# Nanobody mutations against an HPr family phosphocarrier protein

The target is an HPr family phosphocarrier protein from *Lacrimispora indolis*.

Target sequence: MEAFNFKVRVPVGIHVRNALLLSQKTVHYQSNIALHKGNRVANAKKLMDIMILRVRCGDEILFIMEGPDEKEMLNGVREFCEKNL

Starting nanobody, numbered sequentially along the chain: EVQLVESGGGLVQPGGSLRLSCVGSGRTIRISSLGWYRQAPGQEPEFLARISRSGETVYADSVKGRFTISRDLAKSTVYLQMDYLKPEDTAVYYCNALDMRYIASAWGQGTQVTVSS

Folding the sequences together gives this model.
């Protein structure tokens, strides 16, 4: 299991464009990925699930990844967040 | 039906310790990633700790070194050992079970922890 905490810096938060890019990134991996905001959880492979969380600038989010390629997924998700969120 | 029941909360002095328990079904505890969260009044819920199905643990920086998550599969229970408690640890503490296959989540009712002199 891998976990990655991130504080969102981009002013728009997570909205349709960067949520789509995130989901396209995560679907490349076999591992499962959950995205947490507070007590709400989304499947980070599904655009609509990500959008429903309504993540805003300054929010703390937590990715939990579990599966055969979870370490590779962690590296990809961390890079994505640092460059895009 | 997935049922999680927290216990072990209470009033403790600064510097004290508490151990929270969360009892679930044997299947739920075995197949889920298990976690602890807390919420103080007027604040968003805060992640504290999580233990995977394989027993790997992760902690929030705010509690690393003071809190320890563990589980006993035979008793269908996940624990949060809390040491060196501070007034800012005052909150309702929630247990969470997450089935990573379906991203399906269940929560307990919460247990109050109050750290005050």
């Amino acid at each position: 299991m891998e976990a990655f905490n991130f504080k969102v810096r981009v002013p728009v938060g997570i909205h349709v464009r960067n949520a789509l890019l995130l989901s396209q990134k995560t679907v490349h991996y076999q591992s499962n990925i959950a995205l947490h905001k507070g007590n709400r959880v989304a499947n980070a492979k599904k655009l609509m699930d990500i959008m429903i969380l309504r993540v805003r600038c300054g929010d703390e989010i937590l990715f939990i990844m579990e599966g055969p390629d979870e370490k590779e997924m962690l590296n990809g998700v961390r890079e994505f967040c640092e460059k895009n969120l | 039906e997935v049922q999680l029941v927290e216990s072990g909360g209470g009033l403790v002095q600064p510097g004290g310790s508490l151990r929270l328990s969360c009892v679930g079904s044997g299947r739920t505890i075995r197949i889920s990633s298990l976690g602890w969260y807390r919420q103080a009044p007027g604040q968003e819920p805060e992640f504290l700790a999580r233990i995977s199905r394989s027993g790997e643990t992760v902690y929030a920086d705010s509690v690393k070194g003071r809190f320890t998550i563990s589980r006993d599969l035979a008793k269908s229970t996940v624990y949060l050992q809390m040491d060196y408690l501070k007034p800012e640890d005052t909150a309702v503490y929630y247990c969470n079970a997450l089935d990573m296959r379906y991203i399906a989540s269940a929560w307990g009712q919460g247990t109050q922890v109050t750290v005050s002199s």

All structures and binding effects here are computed predictions, not laboratory measurements.

## 1. S33A+E56Y

In the starting binder, our first reference, CDR1's S33 grazes the target's M1. E56, in CDR2, hydrogen-bonds to the M1 backbone and sits near the like-charged target E70.

Think of this pair as a downgrade to predicted binding. The mutant has no reliable placement on the target. Tyrosine removes the charge repulsion but may fit poorly here, though we cannot separate its effect from the alanine's.

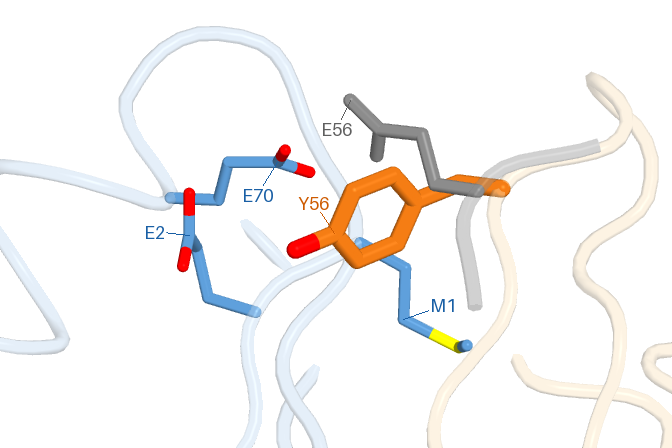
E56Y beside target M1, E2 and E70, with the old side chain gray, the new one orange and target residues blue. Dashes in these pictures mark polar contacts in a single prediction; the description keeps to bonds found in a majority of the models.

## 2. S52R+L98F

The binder's S52, in CDR2, rests against target M1. L98, in CDR3, lightly brushes target A34, H36, V41 and I64.

Per the model, binding falls far below the reference, and the complex is left uncertain. Both replacements are bulkier, so crowding at either site is plausible.

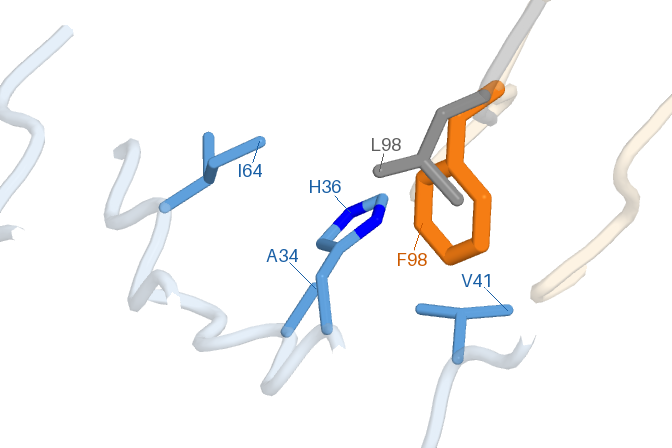
L98F, overlaid on the reference pose, with target A34, H36, V41 and I64.

## 3. S33G+S52Y

Both of these binder serines lie by target M1, with S52 making the fuller contact.

With these mutations, the binder is expected to bind much less tightly. No dependable pose emerges. The ring may not fit where serine does, and glycine could loosen CDR1.

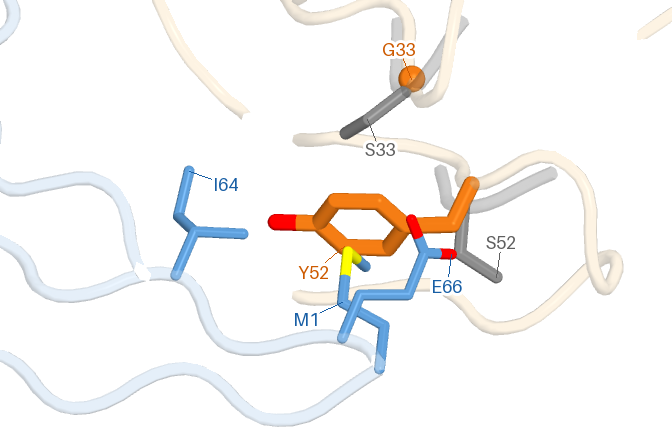
S52Y and S33G, overlaid on the reference pose, with target M1, I64 and E66.

## 4. S33V+S52W

The same serines beside target M1 now become a branched hydrophobe and the largest aromatic.

This is a large downgrade to predicted binding, again without a convincing pose. Arginine, tyrosine and tryptophan at 52 differ in chemistry but share bulk, which suggests limited room, although each comes with another mutation.

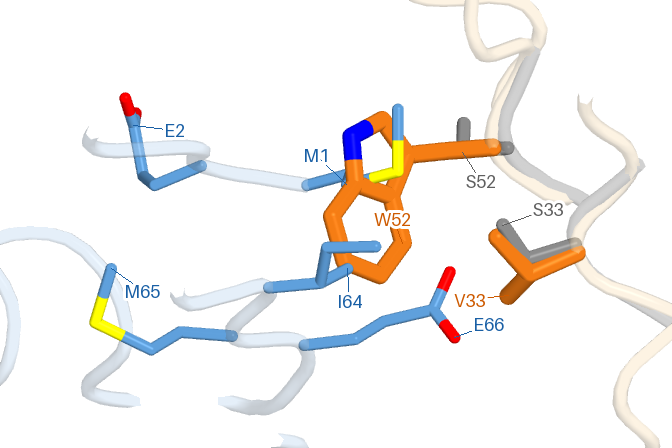
S52W and S33V, overlaid on the reference pose, with target M1, E2, I64, M65 and E66.

## 5. A104W+S105N

Near the end of the binder's CDR3, A104 makes no consistent contact, while S105 leans on target V41.

Modelled binding moves upward, and this mutant becomes the reference. N105 keeps the V41 contact, and W104 just reaches that residue. Elsewhere, binder F47 now meets target A3, and L98 settles against target A34. The pair may help seat the binder on the target's strands, but neither mutation can take the credit alone.

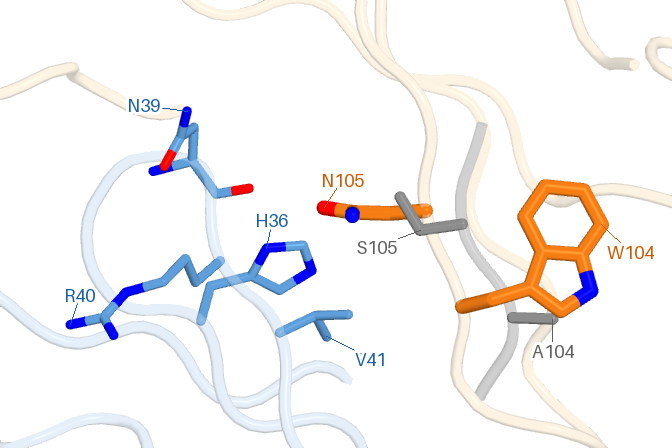
S105N and A104W with target H36, N39, R40 and V41.

## 6. R30I+S54G+E56R

Binder R30, in CDR1, and S54, in CDR2, have no regular partner on the target. E56 has its backbone hydrogen bond to target M1 and its acidic neighbor, target E70.

The binder is expected to bind about as tightly as before, so the reference stays. I30 and G54 remain out of contact, while R56 trades the M1 bond for a salt bridge to target E66. A positive charge suits this acidic patch, but the gain may simply offset the loss.

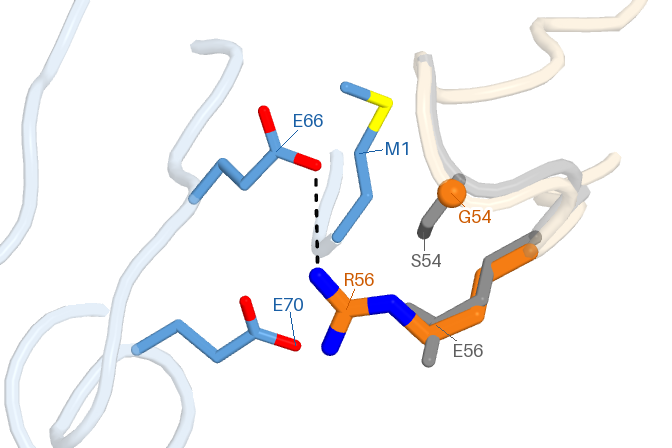
E56R and S54G with target M1, E66 and E70.

## 7. R30I+E56K+I103G

Alongside the noncontacting R30 and the M1-bonded E56, this mutant changes CDR3's I103, which lies across target A34, V41, A42 and N43.

Think of it as a major downgrade in the prediction. I30 still makes no contact, K56 only skims M1, and G103 retains just a trace of contact with V41. Binder Y37 swaps its packing against target L62 for a hydrogen bond to target H36, and the F47–A3 and L98–A34 contacts disappear. Removing the isoleucine side chain probably uncovers a largely nonpolar patch and lets the binder shift.

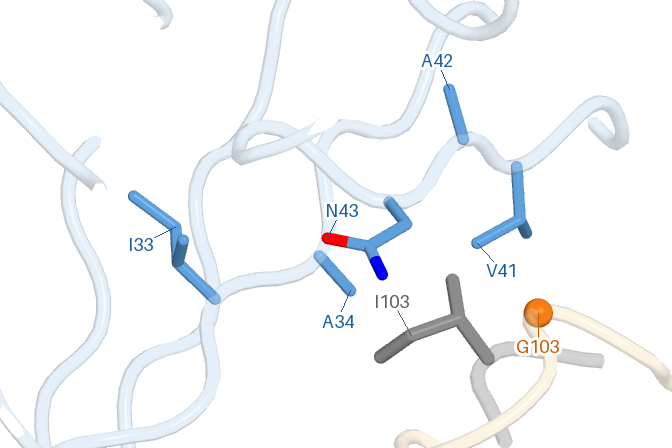
I103G with target I33, A34, V41, A42 and N43.

## 8. E56K+I103G

Here the binder keeps R30, changing only E56 at target M1 and I103 over the patch around target V41.

Per the model, binding drops steeply from the reference, with no trustworthy pose. R30I is therefore not needed for the loss.

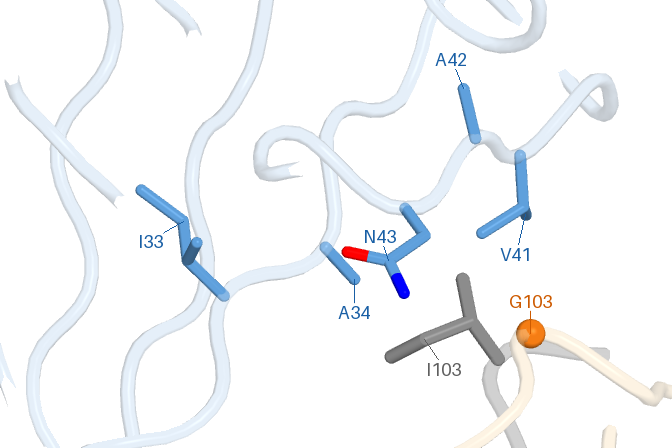
I103G and the target's I33, A34, V41, A42 and N43.

## 9. R30I+I103G

This pairing keeps binder E56, replacing the noncontacting R30 and the same I103 that covers target A34 and V41.

The binder is expected to bind far less tightly, and its placement is unresolved. I103G is common to mutants 7 through 9, while R30I is tolerated in mutant 6, so the missing isoleucine is the likeliest cause.

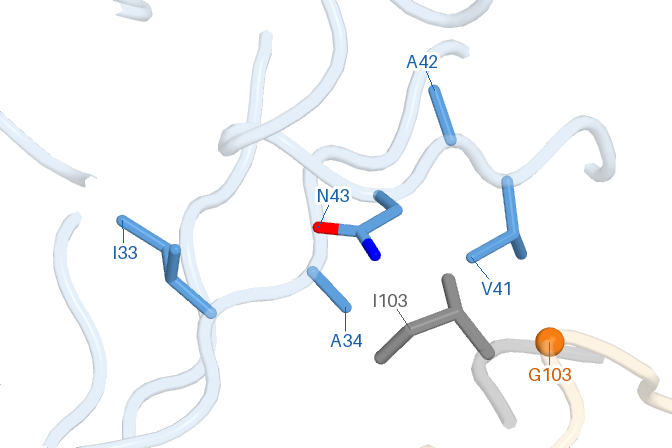
I103G shown against target I33, A34, V41, A42 and N43.

## 10. S52R+E56V+R101V

Binder S52 and E56 both engage target M1, and CDR3's R101 grazes target N32.

Count this as a severe downgrade to computed binding. The model finds no credible arrangement. That fits crowding at 52, but valine also removes the polar group at 56 and the charge at 101, so the blame could be shared.

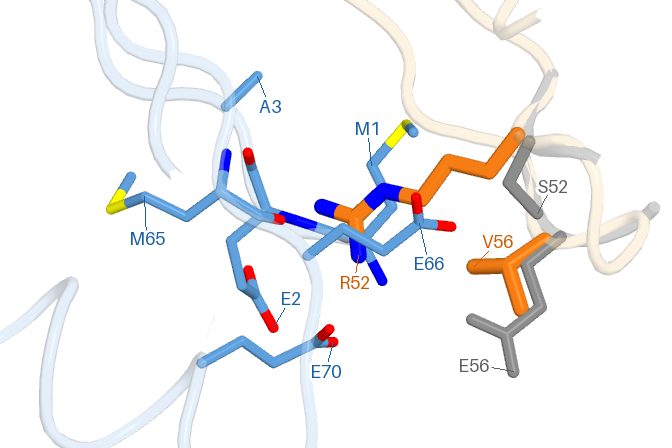
S52R and E56V, overlaid on the reference pose, with target M1, E2, A3, M65, E66 and E70.

## 11. S33Y+S52D+N105D

The binder's S33 and S52 flank target M1, while N105 sits against target V41.

Predicted binding moves sharply downward, and no pose is well supported. Both aspartates would put charge next to hydrophobic side chains, where shedding water is costly. Tyrosine at 33 could also crowd the site.

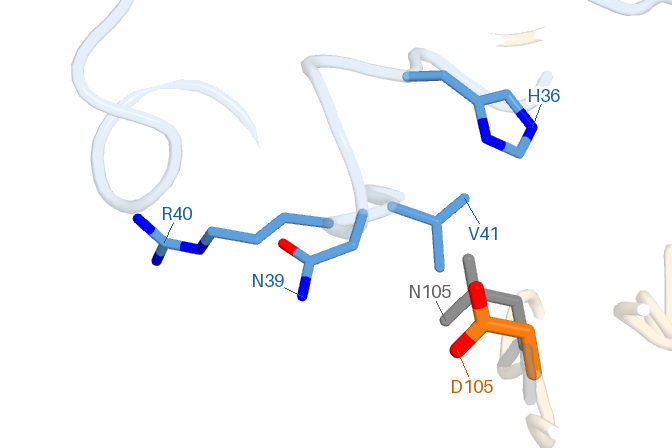
N105D with target H36, N39, R40 and V41.

## 12. V58L+L98H+N105D

Binder V58, in CDR2, contacts target M1 and A3. L98 rests on target A34 and I64, and N105 on target V41.

With these changes, expect much weaker binding. The model cannot place the mutant with any certainty. Histidine and aspartate bring polarity or charge to nonpolar surfaces, and leucine changes the shape at 58. Any of these could disturb the fit.

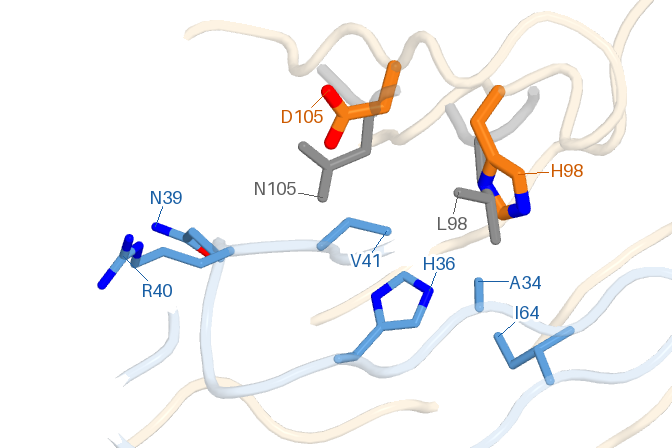
L98H and N105D with target A34, H36, N39, R40, V41 and I64.

## 13. I29E+R30I+D99N

None of these binder residues holds a lasting contact with the target. I29 and R30 are in CDR1, and D99 lies between the contacting L98 and M100 in CDR3.

Think of this trio as an upgrade to predicted binding. It becomes the reference, keeping A104W+S105N. The new side chains also stay off the target, so contacts do not explain the gain. An indirect effect on loop shape is possible.

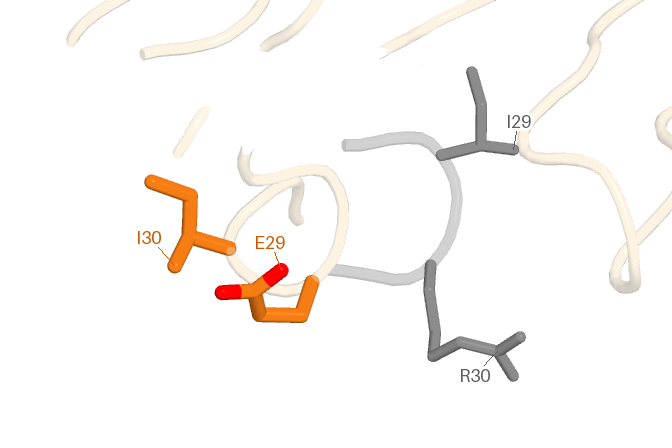
I29E and R30I, with the old binder overlaid on the new pose and no target residue near enough to draw.

## 14. S32M+L98Y+M100S

Binder S32, in CDR1, brushes target E66, and L98 meets target A34 and I64. M100 hydrogen-bonds through its backbone to target N32 and nestles among N32, I33, A34, I64, M65 and E66.

Per the model, binding falls a long way, leaving no reliable pose. Serine could keep the backbone bond but cannot fill methionine's space. Tyrosine is also another ring at 98, where phenylalanine and histidine accompany similar losses, so M100S may not be acting alone.

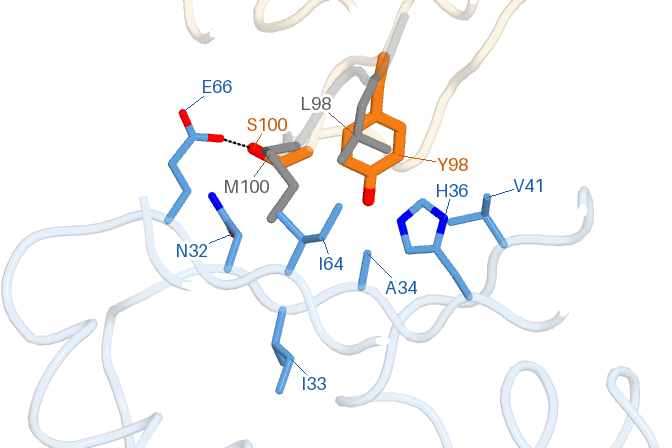
M100S and L98Y with target N32, I33, A34, H36, V41, I64 and E66.

## 15. S32R+V58D+R101A

Binder S32 and R101 make glancing contacts with target E66 and N32, respectively. V58 lies along target M1, E2 and A3.

The binder is expected to bind much less tightly, and its position becomes uncertain. Aspartate at 58 is a reasonable suspect, since it replaces nonpolar packing with a negative charge near E2. The other mutations are not tested separately.

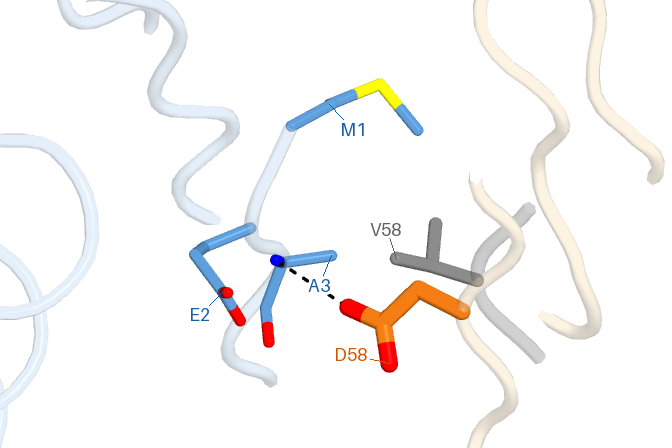
V58D with target M1, E2 and A3.

## 16. E56V+V58L+W104F

Binder E56 bonds to the target's M1 backbone, V58 covers target M1, E2 and A3, and W104 just reaches target V41.

This amounts to a large downgrade in predicted binding, so the reference stands. V56 cannot make the side-chain hydrogen bond and only grazes M1. L58 keeps M1 and A3 but loses E2, and F104 no longer reaches the target consistently. Several small losses may add up, and unlike arginine at 56, valine offers no salt bridge in exchange.

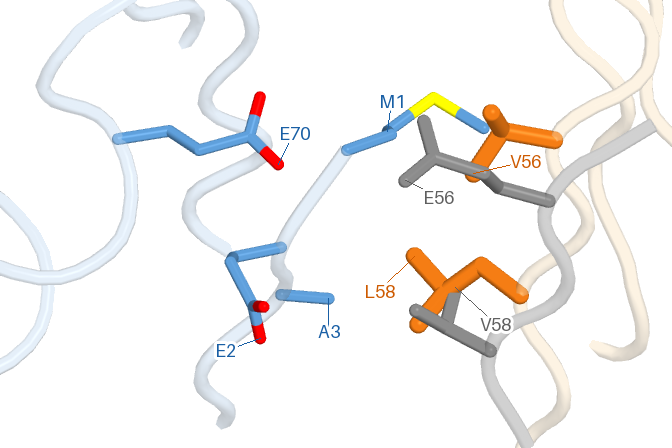
V58L and E56V with target M1, E2, A3 and E70.

## The resulting design

The best design is mutant 13, carrying I29E+R30I+D99N+A104W+S105N. Its predicted binding is far better than the start's, with moderate confidence in the modelled interface.

Final sequence: EVQLVESGGGLVQPGGSLRLSCVGSGRTEIISSLGWYRQAPGQEPEFLARISRSGETVYADSVKGRFTISRDLAKSTVYLQMDYLKPEDTAVYYCNALNMRYIWNAWGQGTQVTVSS

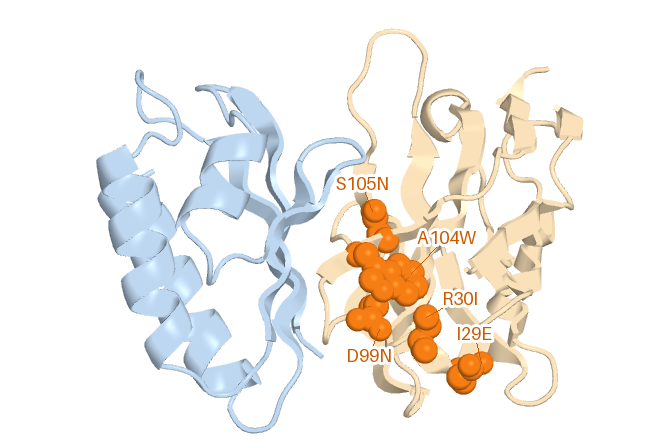
The whole final complex, with the target pale blue, the binder pale orange and side chains that differ from the start as orange spheres.

## What this target wants

The predictions favor nonpolar CDR3 side chains on the target's strands: L98 against A34 and I64, the long M100 reaching from N32 to E66, and I103 across A34 and V41 through N43. The case for I103 is strongest. The binder's framework extends the interface, with Y37 and F47 on target L62, P45 on G38, and W107 hydrogen-bonded to the N39 backbone.

At the target's N-terminus, the models favor a small S52 and a compact, nonpolar V58, alongside binder R50 on target M1 and I64. Position 56 accommodates glutamate bonding to M1 or, in one combination, arginine pairing with E66. W104 with N105 is favored as a pair, as is the noncontacting set of E29, I30 and N99.

The predictions argue against glycine at 103, bulk at 52, rings at 98, a short side chain at 100, and aspartate at 52, 58 or 105. Every mutant combines several changes, so these preferences remain inferences.